# Editing a nanobody against LeuD

The target is LeuD, the small subunit of 3-isopropylmalate dehydratase from Roseobacteraceae.

Target sequence: MQMEGRAFILGNDIANDGHLMALEFALSRESDPEILRHQIFKGLDEALADQLTPGDLIVTGRRFAQGNPHIQGFIGLQGARIGLLTESIPSSSYRLAINAGVPLLPSCPGLRAQTTQGDILRVDFETGSVLNVTSGEELNFAPIPVHARAIIMAGGWPPMFKARLKQQKQSRERNHSLDSNIKCNG

Starting nanobody, numbered sequentially: QVQLVESGGGVVQPGRSLRLSCAASGFGDVAVVMGWYRQAPGKQRELVASIQTDGGKTNYADSVKGRFTISRDNSKNTMYLQMNSLKPEDTAVYYCARGYFRLSRDPSDVKYWGQGTQVTVSS

Modelled complex:
Amino acid sequence: MQMEGRAFILGNDIANDGHLMALEFALSRESDPEILRHQIFKGLDEALADQLTPGDLIVTGRRFAQGNPHIQGFIGLQGARIGLLTESIPSSSYRLAINAGVPLLPSCPGLRAQTTQGDILRVDFETGSVLNVTSGEELNFAPIPVHARAIIMAGGWPPMFKARLKQQKQSRERNHSLDSNIKCNG
Amino acid sequence: QVQLVESGGGVVQPGRSLRLSCAASGFGDVAVVMGWYRQAPGKQRELVASIQTDGGKTNYADSVKGRFTISRDNSKNTMYLQMNSLKPEDTAVYYCARGYFRLSRDPSDVKYWGQGTQVTVSS
């Protein structure tokens, strides 16, 4: 699970409501990633979402997405195919990022200070390795647990849950077919 | 709403100094590149100076290097251009500009422009 893209540097205390995503999308319960990806960070900088391309990386300071735990901003980040490297992130927002399928390193002390806006970063989310291709600097951070990475790889919790239900249904259908063969001999 | 408002322009004699200011509002804590462009009558806009908000790295056009200094205040909401040893060739409308990665001769790198402030250097 690797990404390579441009670093966009944000500060500390980026608010979940207002900075990452306007509260109206939480109130309307919007869930479409194609809609939400165009609305990320509007309260921080109106043009920022339009600058992001798949594989780009948001590098933040402490307490990214603080405040009320609405998932819409993270759905938007996933829809934009953006990775997230935070110095720290509140536990509620950490869970939202995982559930929405956003690739994440949640504890990256010192990364922001050593990264310049627009640097190309190569990130391995399984190992926590961050290579700044532009500067040549390498840093290593703790990756998220394997089960959380599995949710992200599936595209978030809803797709992962659907896949598990589909597998269970296919297993029951095979077992039912075997039971029918037994019954026919009886 | 994002706004850039220039001030500090005027009419001065050659060899004198001016300090331009650009007040930026409507932005949160996002790393950007800010800078100054200028446009003389009948000429295209040209990059004069730029500064990265994360780390303070600066660039200058050759024509102003050593004479002009770009800086920002600690609040990160105002950018300055100190223009020393002004020449008649510096006469232009000066525009504050903001982009994400770099500012270059290609104005498409600029995402936000100010309305400009006139600088006139004459005897």

All structures and binding effects here are computed rather than measured, and may be mistaken.

## CDR3 and the helix beside target D45

Q: The first design makes R98→T and Y100→D in the binder's CDR3. R98 grazes target D45, while Y100 hydrogen-bonds to D45 and lies against the helix residues A47, L48 and Q51. Is predicted binding impaired?

A: Yes, severely, and the starting design remains the baseline. No reliable binding pose emerges. Removing a positive charge and adding a negative one near acidic D45 is probably unfavorable, though the edits cannot be judged separately.

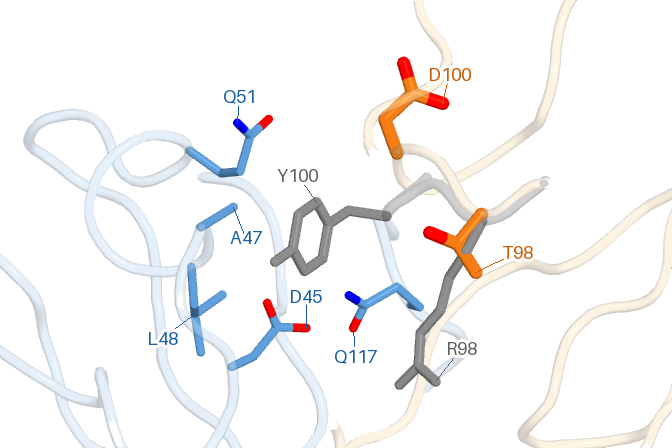
Y100→D and R98→T laid onto the earlier pose, with old side chains gray, new ones orange, and target D45, A47, L48, Q51 and Q117 blue. Dashes in these pictures mark polar contacts in a single prediction; the discussion ignores those that don't recur across predictions.

Q: Would Y100→Q alone, replacing that same helix-facing ring, be a gain or a loss for binding?

A: A predicted gain, and this becomes the baseline. Q100 rests against target F8 and Q51, giving up tyrosine's hydrogen bond to D45, while binder V30 shifts from target L44 to D45. A neutral amide seems acceptable here, but the contacts do not explain the improvement.

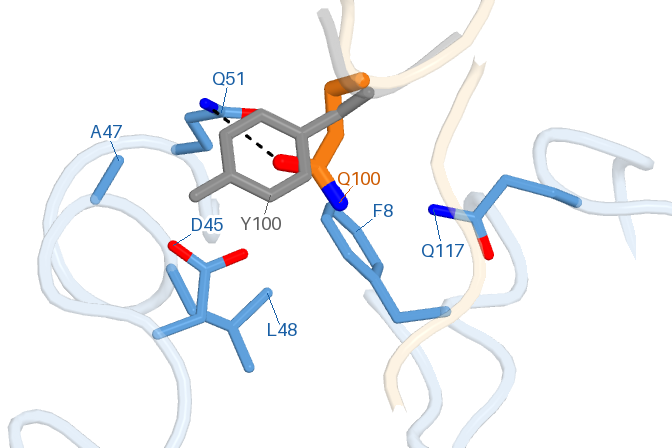
Y100→Q with target F8, D45, A47, L48, Q51 and Q117.

## CDR1 along target I9 and L10

Q: In CDR1, A31 pairs its backbone with target I9 and nestles against I9 and Q117, while V32 brushes D45. Are A31→M and V32→H together expected to enhance or reduce affinity?

A: They are expected to reduce it greatly. The binder has no convincing placement, perhaps because larger side chains leave too little room for the backbones to pair.

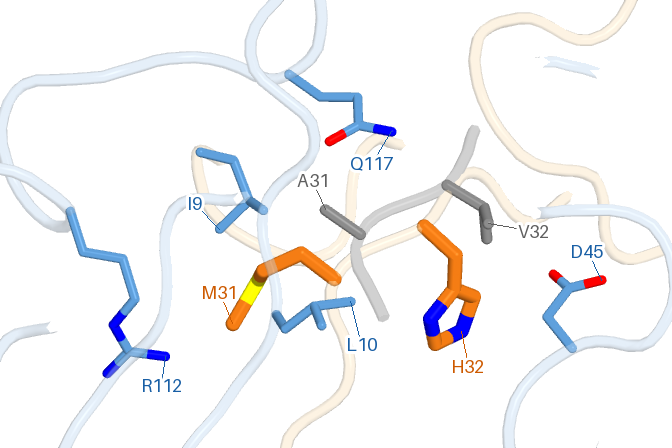
A31→M and V32→H with target I9, L10, D45 and Q117.

Q: Binder V30 sits against target L10 and D45. Could V30→I give a tighter hold?

A: No, the modelled hold is looser. I30 reaches target L10 and L48, and binder Y112 gains hydrogen bonds, but binder F27 leaves D45 and framework V2 loses its hydrogen bond to target E46. The extra carbon may nudge CDR1 out of its preferred position.

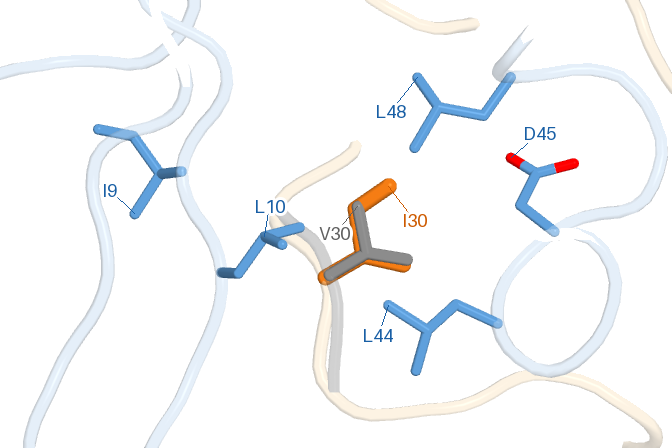
V30→I with target I9, L10, L44, D45 and L48.

## CDR2 at target T116, and CDR1 at D45

Q: Q52 in CDR2 only skims target T116, and K111 in CDR3 has no lasting contact. Tell me whether Q52→R with K111→N affects binding.

A: It seems to: predicted binding improves, and both edits join Q100 in the baseline. R52 lies against T116 and hydrogen-bonds to the target's Q117 backbone, while N111 just grazes Q51. Binder D54 also meets T116 and Y112 bonds to target E46, although Q100 leaves F8. Arginine's reach plausibly helps, but either edit could be responsible.

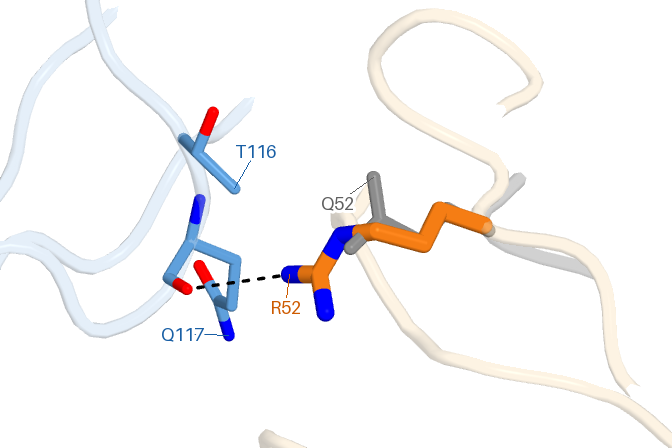
Q52→R with target T116 and Q117.

Q: Binder F27 leans on target D45, and R52 engages T116 and Q117. How do F27→L and R52→G alter recognition of the target?

A: Predicted recognition worsens sharply, with no dependable pose. Losing an aromatic face and the whole arginine side chain may loosen two separate parts of the interface.

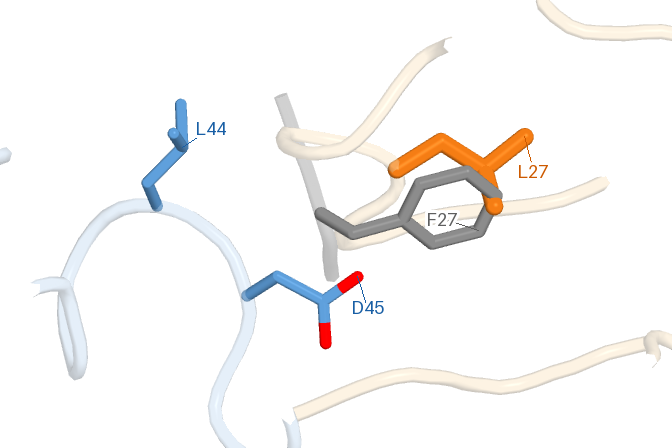
F27→L laid onto the earlier pose, with target L44 and D45.

Q: This design pairs V30→I, at the contact with target L10 and D45, with K57→N, at a CDR2 position lacking a steady partner. Is binding impaired?

A: Yes, it is predicted to be heavily impaired. I30 again trades D45 for L48, and binder V2 and Y112 lose their hydrogen bonds to target E46. N57 has no steady partner either, so its share in the drop is unclear.

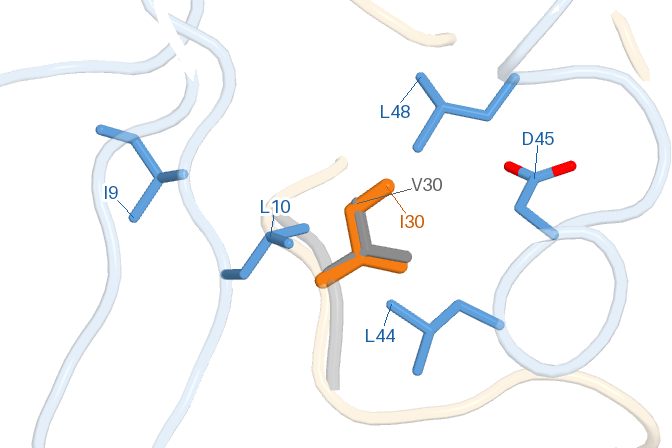
V30→I with target I9, L10, L44, D45 and L48.

Q: Binder V30 touches target L10 and D45, and V32 only just reaches D45. Would V30→I with V32→T be a gain or a loss?

A: A computed loss. I30 contacts L10 and L48, and T32 stays marginal. Binder N111 gains a hydrogen bond to target Q51 and Y112 switches its bond from E46 to D45, but F27 comes off D45. Threonine apparently cannot offset the isoleucine.

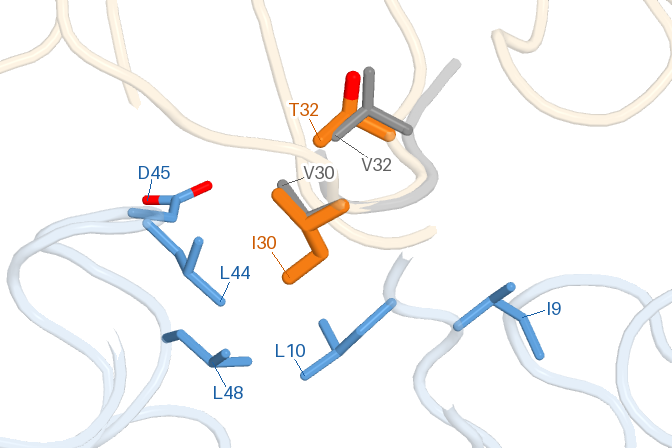
V30→I and V32→T with target I9, L10, L44, D45 and L48.

## The target loops at E46 and Q117

Q: G28 in CDR1 forms a backbone hydrogen bond with target L44. Y112 in CDR3 bonds to E46 and covers E46 and A47. Are G28→S and Y112→I expected to enhance or reduce affinity?

A: A large reduction is expected, and no trustworthy complex forms. Serine may restrict a backbone shape that glycine allows, and isoleucine lacks tyrosine's ring and hydroxyl. Either could matter.

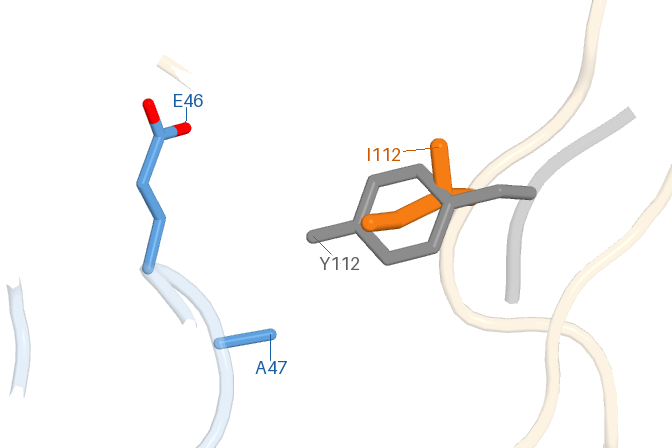
Y112→I with target E46 and A47.

Q: Binder R52 rests on target T116 and bonds to the Q117 backbone. Could R52→L alone tighten the hold?

A: No, the predicted hold is far looser, without a reliable pose. Leucine's side chain cannot donate a hydrogen bond. Since the earlier glutamine also supports a pose, this site probably prefers a long polar residue.

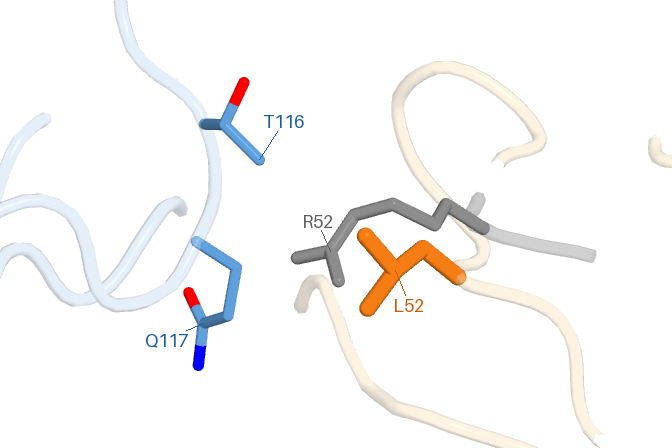
R52→L with target T116 and Q117.

## CDR1 at target L10 and G11

Q: In the baseline carrying R52 and N111, binder V30 still meets target L10 and D45. Tell me whether V30→I alone affects binding here.

A: It seems to: modelled binding weakens. I30 keeps both partners and adds L48, and binder Q100 regains target F8. These contacts do not explain the loss, a reminder that touching more residues need not mean fitting better.

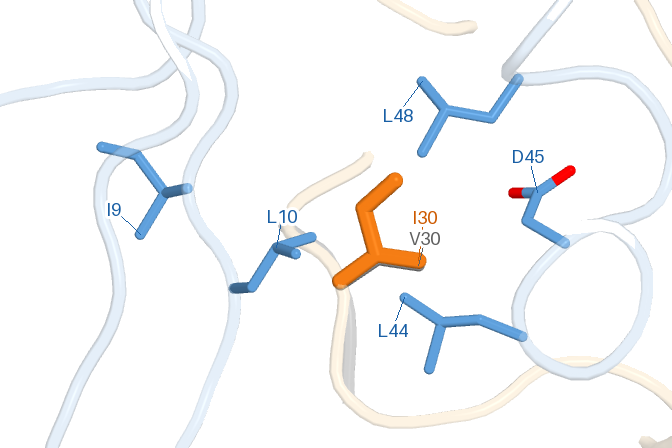
V30→I with target I9, L10, L44, D45 and L48.

Q: Binder F27 contacts target D45, while D29 lies against G11, backbone bonded to backbone. How do F27→M and D29→P alter recognition?

A: Recognition is predicted to be much worse, and the binder's placement becomes uncertain. Proline stiffens the backbone and lacks an amide hydrogen, which could disrupt the G11 pairing. Losing the F27 ring may contribute.

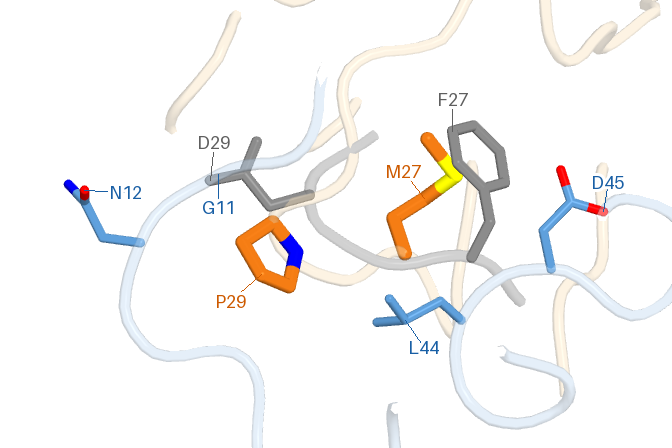
D29→P and F27→M with target G11, N12, L44 and D45.

Q: Is binding impaired by D29→N alone, at the same backbone contact with target G11?

A: Yes, drastically in the prediction, which yields no credible pose. Asparagine could make the same backbone bond, so the contacts leave this unexplained. Aspartate's charge may matter, perhaps by shaping CDR1.

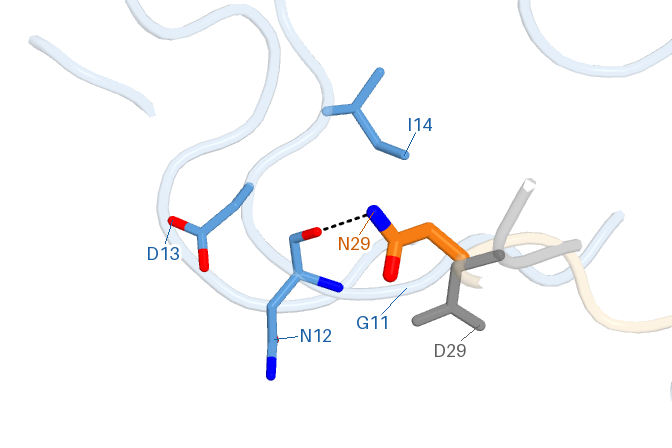
D29→N with target G11, N12, D13 and I14.

## Around the target strand at F8 and I9

Q: D54 in CDR2 touches target T116 and hydrogen-bonds to the Q117 backbone, while V30 meets L10 and D45. Would D54→E with V30→I be a gain or a loss?

A: A predicted loss. I30 adds target L48, E54 only grazes target I9 and R112, and binder R52 loses its bond to Q117. Isoleucine is the likelier cause, since it also does worse on its own.

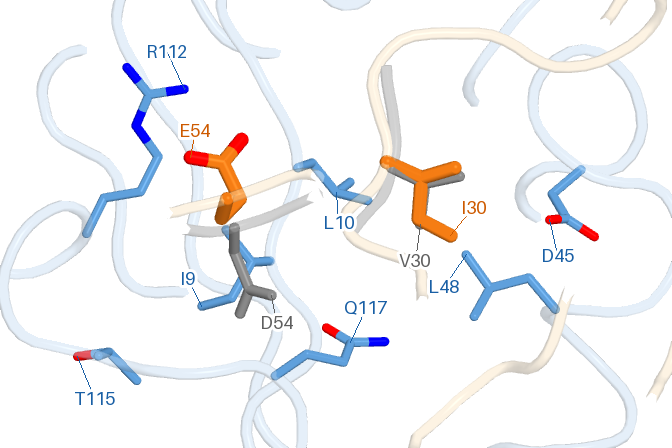
V30→I and D54→E with target I9, L10, D45, L48, R112 and Q117.

Q: Binder D54 engages target T116 and Q117, while Q100 touches Q51 and bonds through its backbone to Q117. Are D54→E and Q100→Y expected to enhance or reduce affinity?

A: They are expected to enhance it, and both enter the baseline. E54 settles against target I9, though R52 loses its Q117 bond. The restored Y100 spans D45, A47, L48 and Q51, hydrogen-bonding to D45 and the L48 backbone. Glutamine beats tyrosine in the starting design, so either that preference depends on the surrounding edits or E54 supplies the gain.

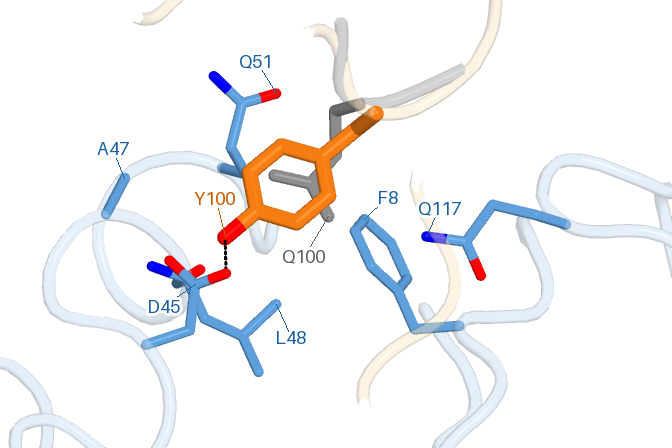
Q100→Y with target F8, D45, A47, L48, Q51 and Q117.

Q: F101 in CDR3 fits among target R6, F8, Q117 and G118, while binder V32 now has no stable contact. Could V32→S with F101→S tighten the hold?

A: No, the computed hold is much looser, with no well-defined pose. Serine probably cannot fill the space the ring leaves, although V32→S could also unsettle CDR1.

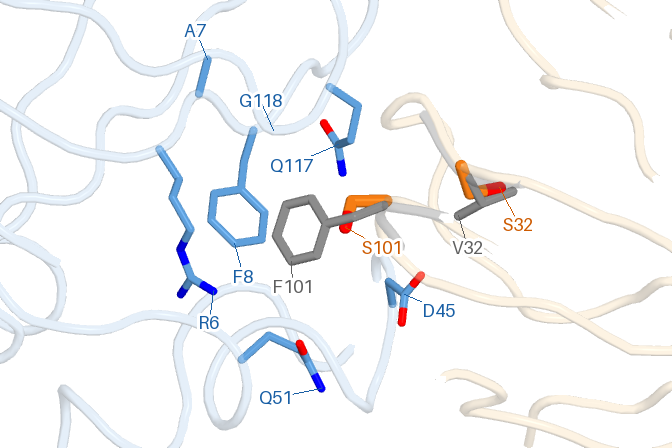
F101→S and V32→S laid onto the earlier pose, with target R6, F8, D45, Q117 and G118.

## The whole interface

The best design carries Q52→R, D54→E and K111→N, with tyrosine back at position 100. It is predicted to bind far better than the start, and its interface is modelled with moderate confidence.

Final sequence: QVQLVESGGGVVQPGRSLRLSCAASGFGDVAVVMGWYRQAPGKQRELVASIRTEGGKTNYADSVKGRFTISRDNSKNTMYLQMNSLKPEDTAVYYCARGYFRLSRDPSDVNYWGQGTQVTVSS

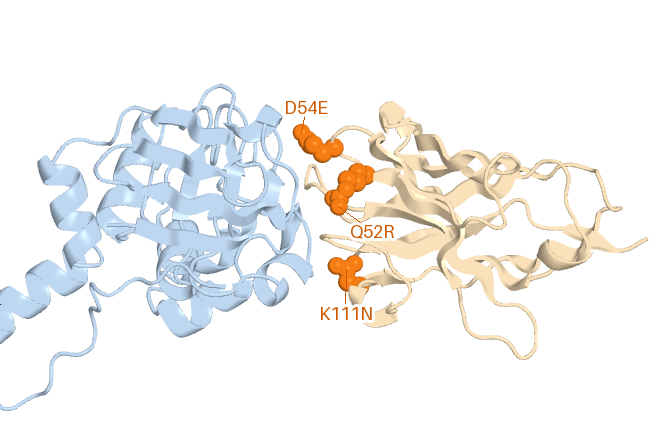
The final complex, with the target pale blue, the binder pale orange and side chains that differ from the start as orange spheres.

The predictions favor a CDR1 whose G28, D29 and A31 pair backbones with target L44, G11 and I9, with aspartate preferred at 29 and valine at 30. In CDR2, they favor a long polar residue at 52, with arginine against target T116 in the best design, and accept glutamate at 54 beside I9.

Binder aromatics carry much of the rest: F27 on target D45, F101 by R6 and F8, and Y112 on E46 and A47, though each is only edited alongside another position. Position 100 takes a neutral hydrogen-bonding residue, tyrosine or glutamine, while binder R98 forms a salt bridge with target D45.

The predictions argue against V30→I, D29→N and R52→L individually. Less certainly, from paired edits, they discourage bulk at binder positions 31 and 32, negative charge near target D45, and removing the rings at 27, 101 or 112.